# Minibinder contacts with the YjcQ protein

The site on the YjcQ protein from an unclassified Collinsella posed a mixed chemical problem. Valines and a tyrosine on its strands offered nonpolar surface, while nearby loops presented aspartates and glycines. A binder had to cover the greasy part without stranding charges or backbone groups that would otherwise bond to water.

Target sequence: MKLSRPFSMTSEKTRRKRGKRHGNATSTGNSSTASGASMAKNDYHVIVYRILLYLYTCLKGGEDVDPKRLDEIALAAGANERYWHYILCSLLDYGFISGAVRVEVDNTFDRVYGLDGACITPRGIEYLTDNSFMAKVRKFLKDAKDIAPFI

Starting minibinder, 88 residues: EEEEEEEEEEEEAEEEEEGNAQYRNHMRWYRRRRAEAENEDEVLILIRFLRALLRQMPNMSPRMRRRIRRKIRRLRRRLRRLRARRAQ

Here is the predicted structure of the unmutated complex.
């Protein structure tokens, strides 16, 4: 539902404003080819890294999770609604995040709601810091640091 | 005067007093979405959300669970009213 706010439940004005700017030009172009890396913007591991890093930053700073920041990650990646919720569900299934709830919807994909209450788990922290795919994503983003979003 | 409305206001006050931050955040999310819900699909999502919360959220007291179950019952009544209007 919160992600679907930008896609369906969020005011149509908000969605139209983002689409009206051809907002993909910045998110699609600048640094994706700089390192010769094969990681696409919608790469599963890149999206997971950004989600977990944001939640970890919130945890360390004692800050509430802002669902708009998570929506920005989805939009920057160009992740369709089904893929976004698949990723969120897998984070819950692997125990990397907790507090949000998976909701079954008849004849369609499961959705994750309640992201305001989401928190990275100790297992998610370990994955973020010690996993080889996360290390590759971190290197990829560092190599593009002068032109990539800071968070 | 409506005892249901007074009970709802009391429930919402109790929800904000709960020490469990995740519960408070979910109840605020729920209250905001309930105020915005206008059609059957939106009400159904709220019912499913509350049921998912009962299954998935750890560390809920029996009192918290009872409040959530009462919300589900009210939403089911609202859903029936919406369906009755559509059938007209």
């Amino acid at each position: 539902m919160k992600l679907s706010r930008p896609f369906s439940m969020t005011s149509e004005k908000t969605r139209r404003k983002r689409g009206k700017r051809h907002g993909n030009a910045t998110s699609t172009g600048n640094s994706s080819t700089a390192s010769g890396a094969s990681m696409a913007k919608n790469d599963y591991h890149v999206i997971v890294y950004r989600i977990l890093l944001y939640l970890y930053t919130c945890l360390k700073g004692g800050e509430d999770v802002d669902p708009k920041r998570l929506d920005e990650i989805a939009l920057a990646a160009g992740a369709n609604e089904r893929y976004w919720h698949y990723i969120l569900c897998s984070l819950l299934d692997y125990g990397f995040i907790s507090g949000a709830v998976r909701v079954e919807v008849d004849n369609t994909f499961d959705r994750v709601y309640g992201l305001d209450g989401a928190c990275i788990t100790p297992r998610g922290i370990e994955y973020l810091t010690d996993n080889s795919f996360m290390a590759k994503v971190r290197k990829f983003l560092k190599d593009a640091k002068d032109i990539a979003p800071f968070i | 005067e409506e005892e249901e409305e007074e009970e709802e206001e009391e429930e919402e006050a109790e929800e904000e007093e709960e020490g469990n931050a995740q519960y408070r955040n979910h109840m605020r999310w729920y209250r905001r979405r309930r105020a915005e819900a206008e059609n059957e699909d939106e009400v159904l999502i709220l019912i499913r959300f509350l049921r998912a919360l009962l299954r998935q959220m750890p560390n809920m007291s029996p009192r918290m669970r009872r409040r959530i179950r009462r919300k589900i019952r009210r939403l089911r009544r609202r859903l029936r009213r919406l369906r009755a209007r559509r059938a007209q």

All structures and effects described here came from computation, not from experiment. Each variant was made from the reference, meaning the best design up to that point, and compared with it.

## Helix 3 against the target strands

R33N+E42D+F49Y changed the starting binder's Phe49, which rested on target Val101 and Tyr113, along with Arg33 and Glu42, which had no steady partners. The variant ranked higher and became the reference. In a shifted pose, Tyr49 kept both contacts and added target Gly114, while Asn33 and Asp42 stayed unengaged. Broader aromatic packing may have helped, but no mutation was tested alone.

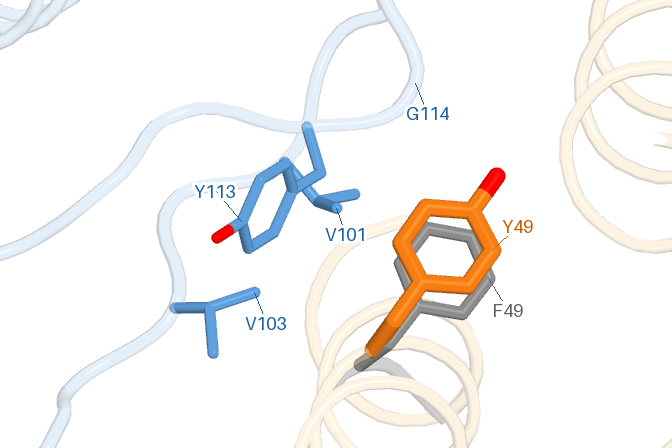
F49Y, with the old side chain in gray, the new one in orange, and target Val101, Val103, Tyr113 and Gly114 in blue. Only one of the repeated predictions is pictured each time, with dashes for its possible hydrogen bonds; only those that persist from model to model count as bonds in the text.

Q56N shortened binder Gln56, which lay against target Val101 and hydrogen-bonded to the backbone of Arg102. Predicted affinity decreased. Asn56 held neither contact, although the pose moved and binder Tyr49 reached target Val103. With one methylene fewer, the amide probably fell short of the strand.

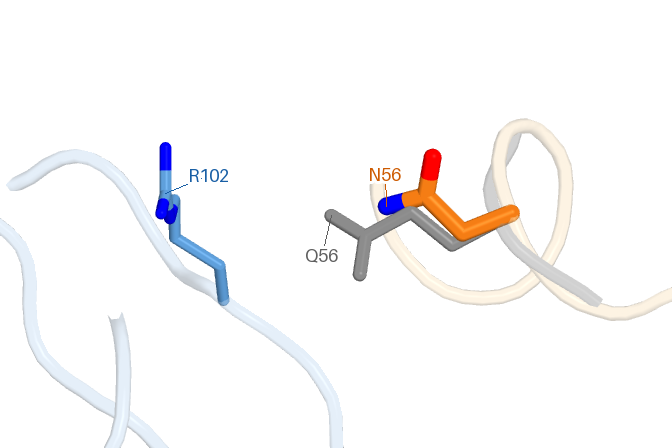
Q56N beside target Arg102, with the old binder laid onto the new pose.

R32E+Y49R+A52F altered binder Arg32, a helix 2 residue salt-bridged to target Asp116, together with Tyr49 and Ala52, which both touched target Val101. The predicted loss was large. No reliable pose emerged, so new contacts could not be read. Repulsion from the aspartate, a charge on nonpolar surface and crowding were all possible causes.

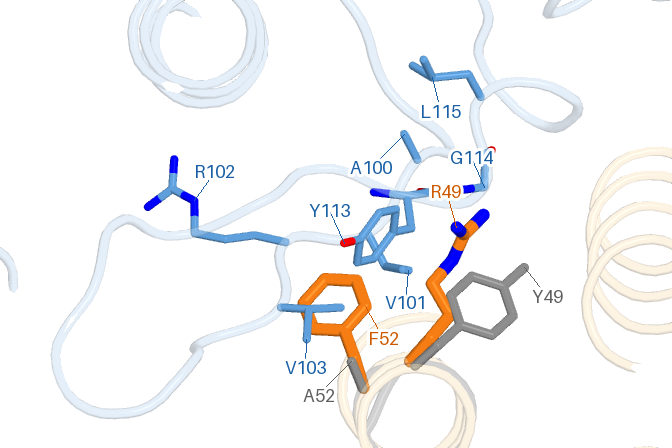
Y49R+A52F on the earlier pose, near target Val101, Val103 and Tyr113.

## The aromatic pair at target Tyr113

W29N removed the helix 2 indole that covered target Tyr113, Gly114 and Asp116. It was predicted to impair binding. The binder shifted, Asn29 retained only the aspartate, and binder Asn25 stopped packing against that same residue. A small amide apparently could not replace the broad ring.

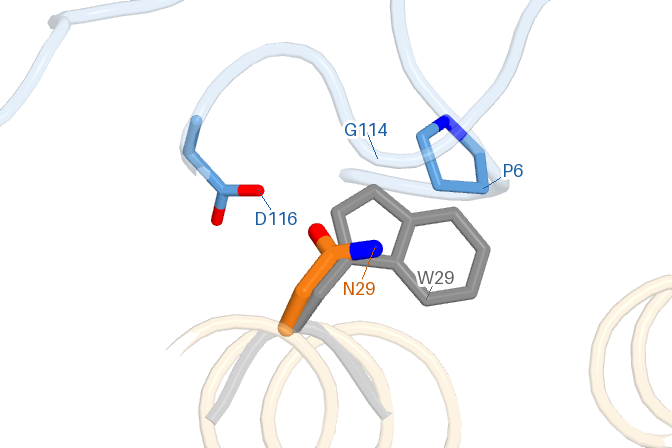
W29N near target Pro6, Gly114 and Asp116, with the old binder laid onto the new pose.

Y49H exchanged the binder ring that lay on target Val101, Tyr113 and Gly114 for an imidazole. This variant ranked far lower and could not be placed with confidence. Histidine is smaller and more polar than tyrosine or phenylalanine, which suggested that aromaticity alone was insufficient here.

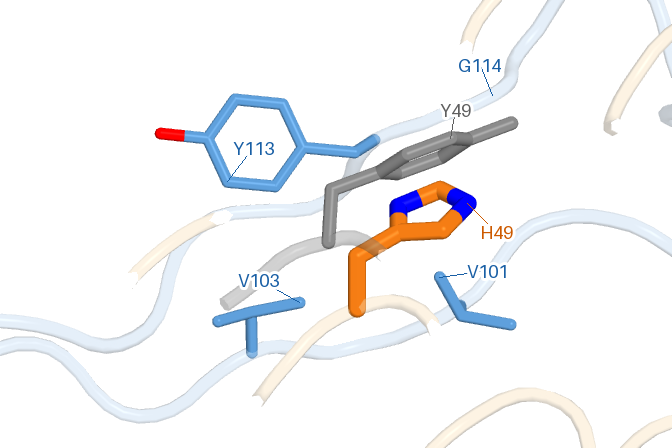
Y49H among target Val101, Val103, Tyr113 and Gly114.

Q22E+Y49D+M57F replaced the same tyrosine, plus binder Gln22, which grazed target Ser98, Gly99 and Gly117, and the binder's loop residue Met57, which leaned on target Gly99. Predicted affinity fell steeply, and the binding mode was uncertain. Burying a carboxylate at position 49 would be costly, though the other mutations may have contributed.

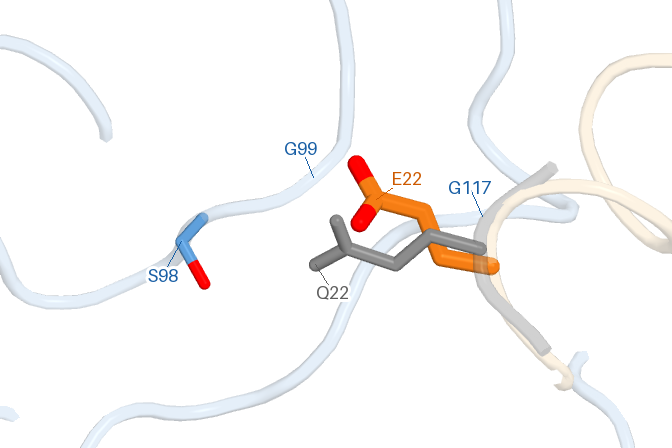
Q22E on the earlier pose, beside target Ser98, Gly99 and Gly117.

Y49P put proline into helix 3, in place of the ring spanning target Val101, Tyr113 and Gly114. A large predicted loss followed, with no dependable model of the complex. Proline lacks a backbone NH, so it probably disturbed the helix as well as removing the packing surface.

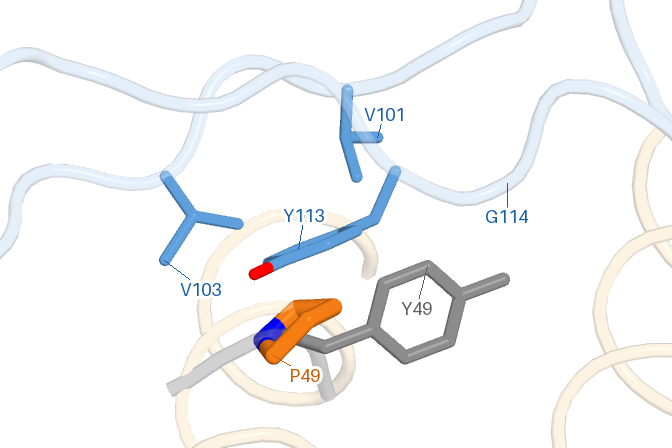
Y49P on the earlier pose, facing target Val101, Val103, Tyr113 and Gly114.

R48E+Y49W+A52L reversed the charge of binder Arg48, which paired with target Asp106, and enlarged two residues resting on target Val101. The combination was predicted to impair binding severely, and its pose was unresolved. Charge repulsion or excess bulk could have been responsible, so tryptophan itself could not be judged.

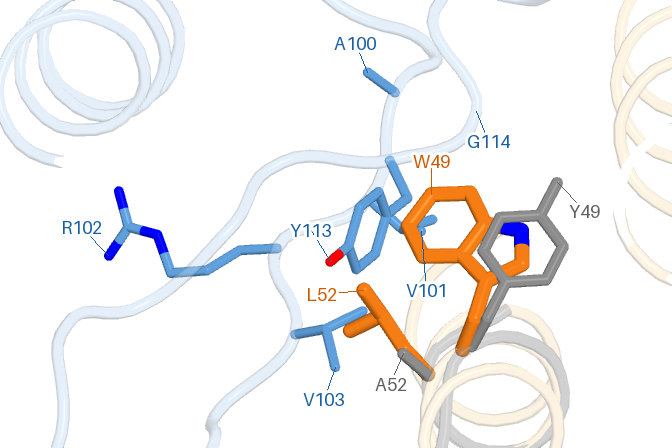
Y49W+A52L on the earlier pose, near target Val101, Val103 and Tyr113.

R28Q+W29R+Q56E changed three binder contacts: Arg28 with target Asp64, Trp29 with the patch around target Tyr113, and Gln56 with target Val101 and Arg102. It ranked far below the reference and gave no trustworthy placement. Giving up a salt bridge and a large ring while altering a backbone-bonding amide was plausibly too much at once.

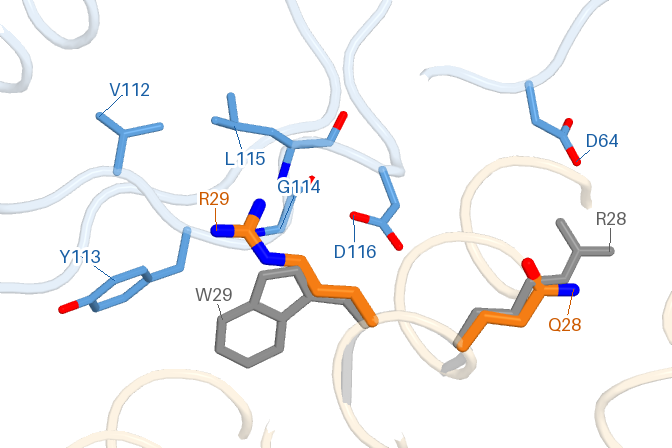
R28Q+W29R on the earlier pose, near target Asp64, Tyr113 and Asp116.

## The acidic loops and polar rim

R48W replaced the helix 3 arginine that formed a salt bridge with target Asp106. The result was a predicted loss. Trp48 settled against target Val105, and binder Asn25 lost its hydrogen bond to the target Asp116 backbone. The new packing seemingly did not repay the missing polar contacts.

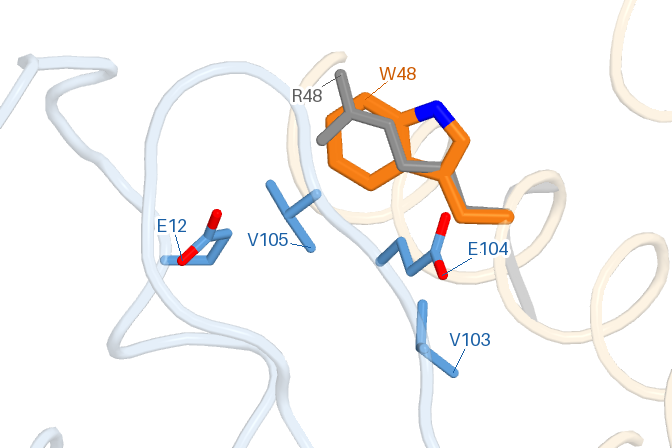
R48W near target Val103, Glu104 and Val105, with the old binder laid onto the new pose.

Q22R+W29Y+R32N changed three helix 2 residues: Gln22, loosely set near target Ser98; Trp29, on target Tyr113, Gly114 and Asp116; and Arg32, paired with that aspartate. Predicted affinity declined. In a shifted pose, Arg22 hydrogen-bonded to target Ser98 and the Gly117 backbone, but Tyr29 only skimmed its patch and Asn32 had no partner. Those losses likely outweighed the added bonds.

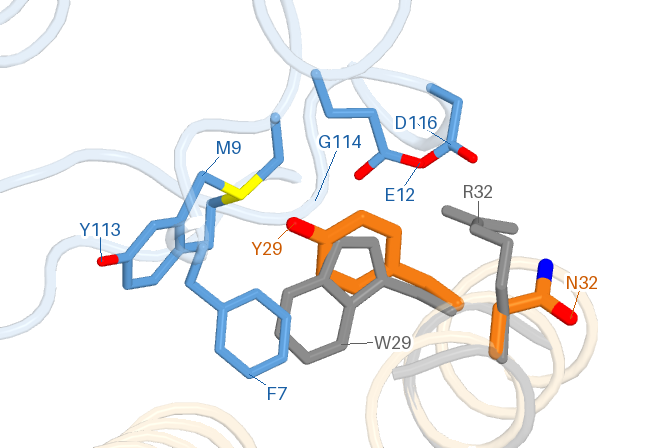
W29Y+R32N near target Tyr113, Gly114 and Asp116, with the old binder laid onto the new pose.

Q56K swapped the binder amide contacting target Val101 and the Arg102 backbone for an amine. The variant ranked lower. The pose moved, and Lys56 made no lasting contact. Together with Q56N, this suggested that both glutamine's length and its amide mattered.

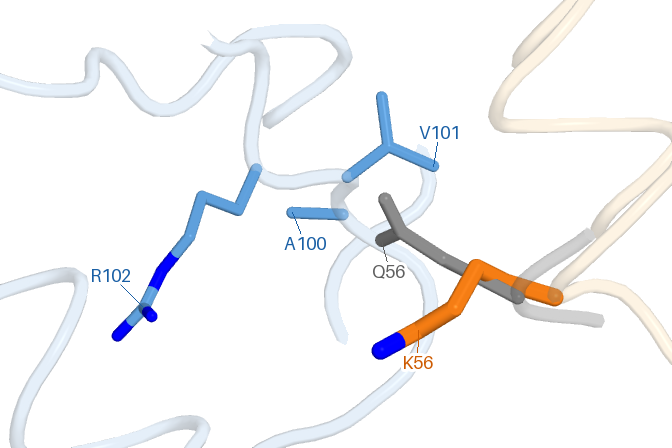
Q56K beside target Ala100, Val101 and Arg102.

N25G removed a helix 2 side chain that touched target Asp116 and hydrogen-bonded to its backbone. It was predicted to improve binding and was carried forward. Gly25 merely brushed target Asp116 and Gly117, while binder His26 gained contact with target Ala100. The contacts did not clearly explain the gain, though less bulk may have let the helix settle better.

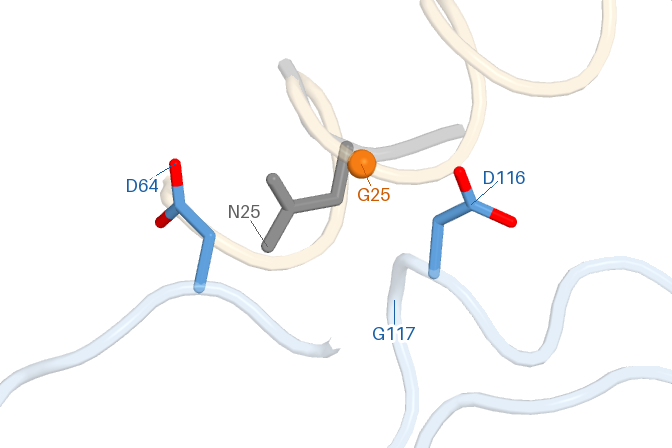
N25G near target Asp64, Asp116 and Gly117.

R32N, now on its own, replaced the binder arginine paired with target Asp116. Predicted affinity decreased. Asn32 found no partner, and a new salt bridge from binder Arg24 to target Asp64 did not make up the difference. Position 32 appeared to need a long, positive side chain.

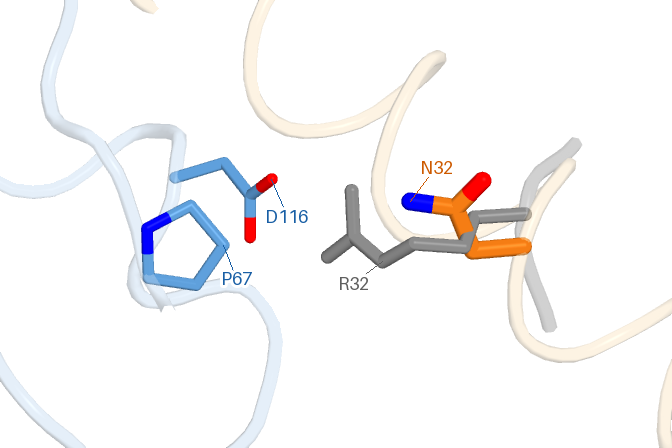
R32N beside target Pro67 and Asp116.

N33I+E36K+R48L changed binder Asn33, in faint contact with target Leu3, the unengaged binder Glu36, and Arg48, the partner of target Asp106. It ranked below the reference. Ile33 held no contact, Lys36 grazed target Thr10, Leu48 met target Val103, and binder Ile45 gained target Val105. As with R48W, packing may have been a poor trade for the salt bridge, although leucine was not tested alone.

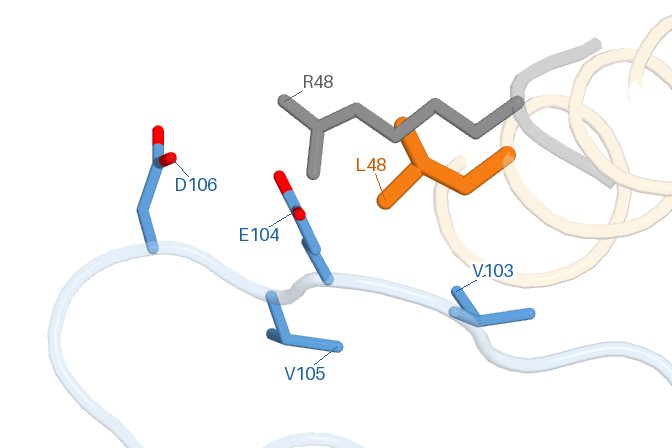
R48L alongside target Val103, Glu104, Val105 and Asp106.

R28Y+R32G+N33D replaced the helix 2 arginines paired with target Asp64 and Asp116, and the asparagine near target Leu3. Predicted affinity dropped sharply, leaving no credible pose. The helix had probably lost its charge match to the target, and glycine may also have loosened it.

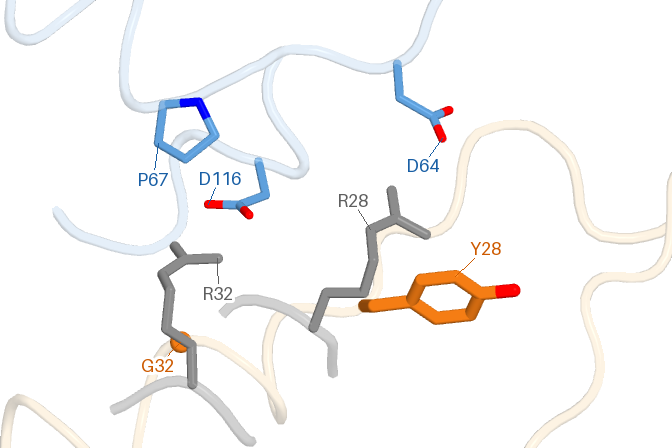
R28Y+R32G on the earlier pose, near target Asp64, Pro67 and Asp116.

R48K substituted another cation for the binder arginine bridging to target Asp106. This brought a predicted gain, and the variant became the reference. Lys48 kept the bridge and also lay against target Val103, while binder Arg24 paired with target Asp64. Lysine seemed to offer both the charge that tryptophan and leucine lacked and useful packing.

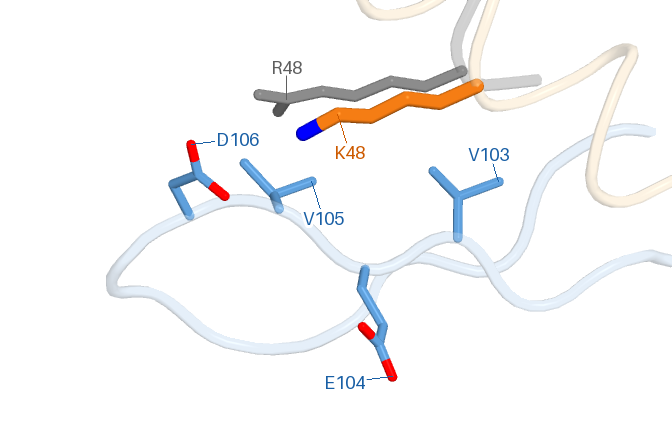
R48K alongside target Val103, Glu104, Val105 and Asp106.

## The backbone around target Gly99

H26Q changed the helix 2 histidine that hydrogen-bonded to the backbone of target Gly99 and touched Gly114. Predicted affinity increased, and the mutation was kept. Gln26 preserved both contacts and added a bond to the Gly114 backbone, perhaps because a flexible amide could span the two glycines. Binder Tyr49 and Gln56 gained packing with target Val103 and Arg102, respectively. Binder Gln22 traded target Gly117 for a hydrogen bond to Ser98, and the bridge from binder Arg24 disappeared.

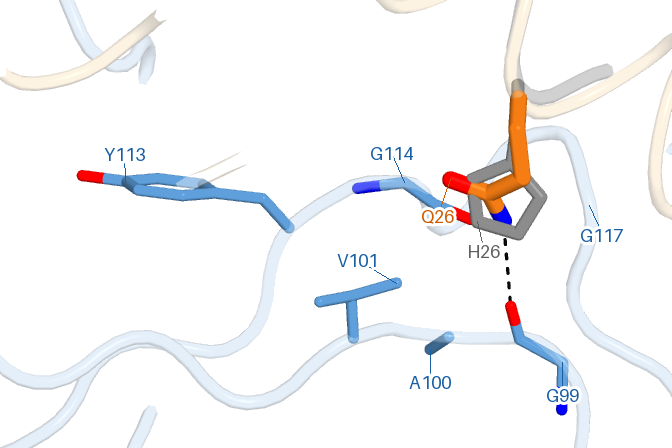
H26Q among target Gly99, Val101, Tyr113 and Gly114.

E4D+Q22A+M60P replaced binder Gln22, now bonded to target Ser98, and two binder residues without steady contacts, Glu4 in helix 1 and Met60 in a loop. The variant ranked higher, and all three mutations were retained. Ala22 lightly touched target Gly99 and Gly117, while Asp4 and Pro60 remained unengaged. Binder Gln26 exchanged its target Gly114 contacts for Val101, and binder Tyr49 picked up Gly114. This repacking or a stiffer loop may have helped, but the effects could not be separated.

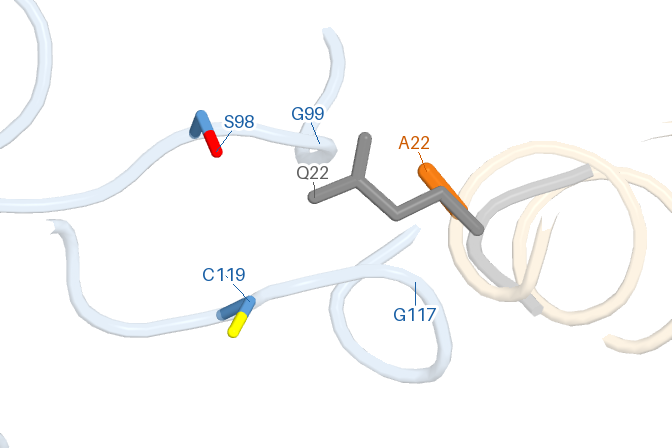
Q22A beside target Ser98, Gly99, Gly117 and Cys119.

## The whole interface

The best design carried E4D+Q22A+N25G+H26Q+R33N+E42D+R48K+F49Y+M60P. It ranked far higher than the start, and its interface was predicted with confidence.

Final sequence: EEEDEEEEEEEEAEEEEEGNAAYRGQMRWYRRNRAEAENEDDVLILIKYLRALLRQMPNPSPRMRRRIRRKIRRLRRRLRRLRARRAQ

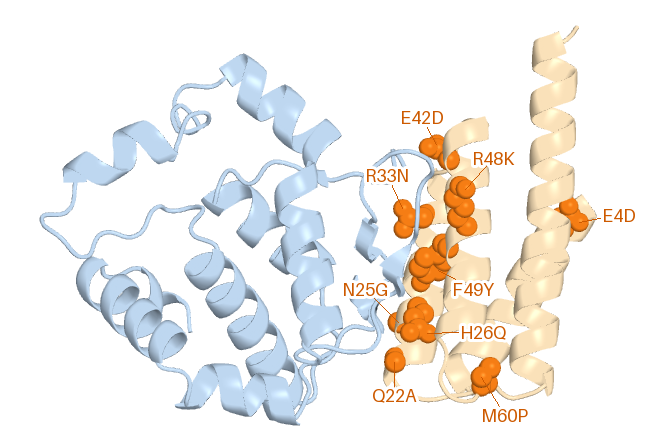
The final complex, with the target in pale blue, the binder in pale orange, and side chains that differ from the start as orange spheres.

The predictions favored an aromatic center, with binder Trp29 and Tyr49 over target Tyr113 and Gly114, and nonpolar binder Ile45, Ala52 and Leu53 against the target's valines. Glutamines at binder positions 26 and 56 suited the backbone of target Gly99 and Arg102. Small residues fitted at binder positions 22 and 25, while binder Asn33, Glu36 and Asp42 met the target's N-terminal Leu3 or Ser4.

Around that center, the predictions favored positive charge: binder Arg28 for target Asp64, Arg32 for target Asp116, and lysine at 48, although its bridge to target Asp106 was not among the final contacts. They disfavored removing these cations, shrinking Trp29, replacing Gln56 with asparagine or lysine, and placing histidine or proline at 49. Charged residues at 49 and bulkier ones at 52 also accompanied large predicted losses, but were tried only alongside other mutations.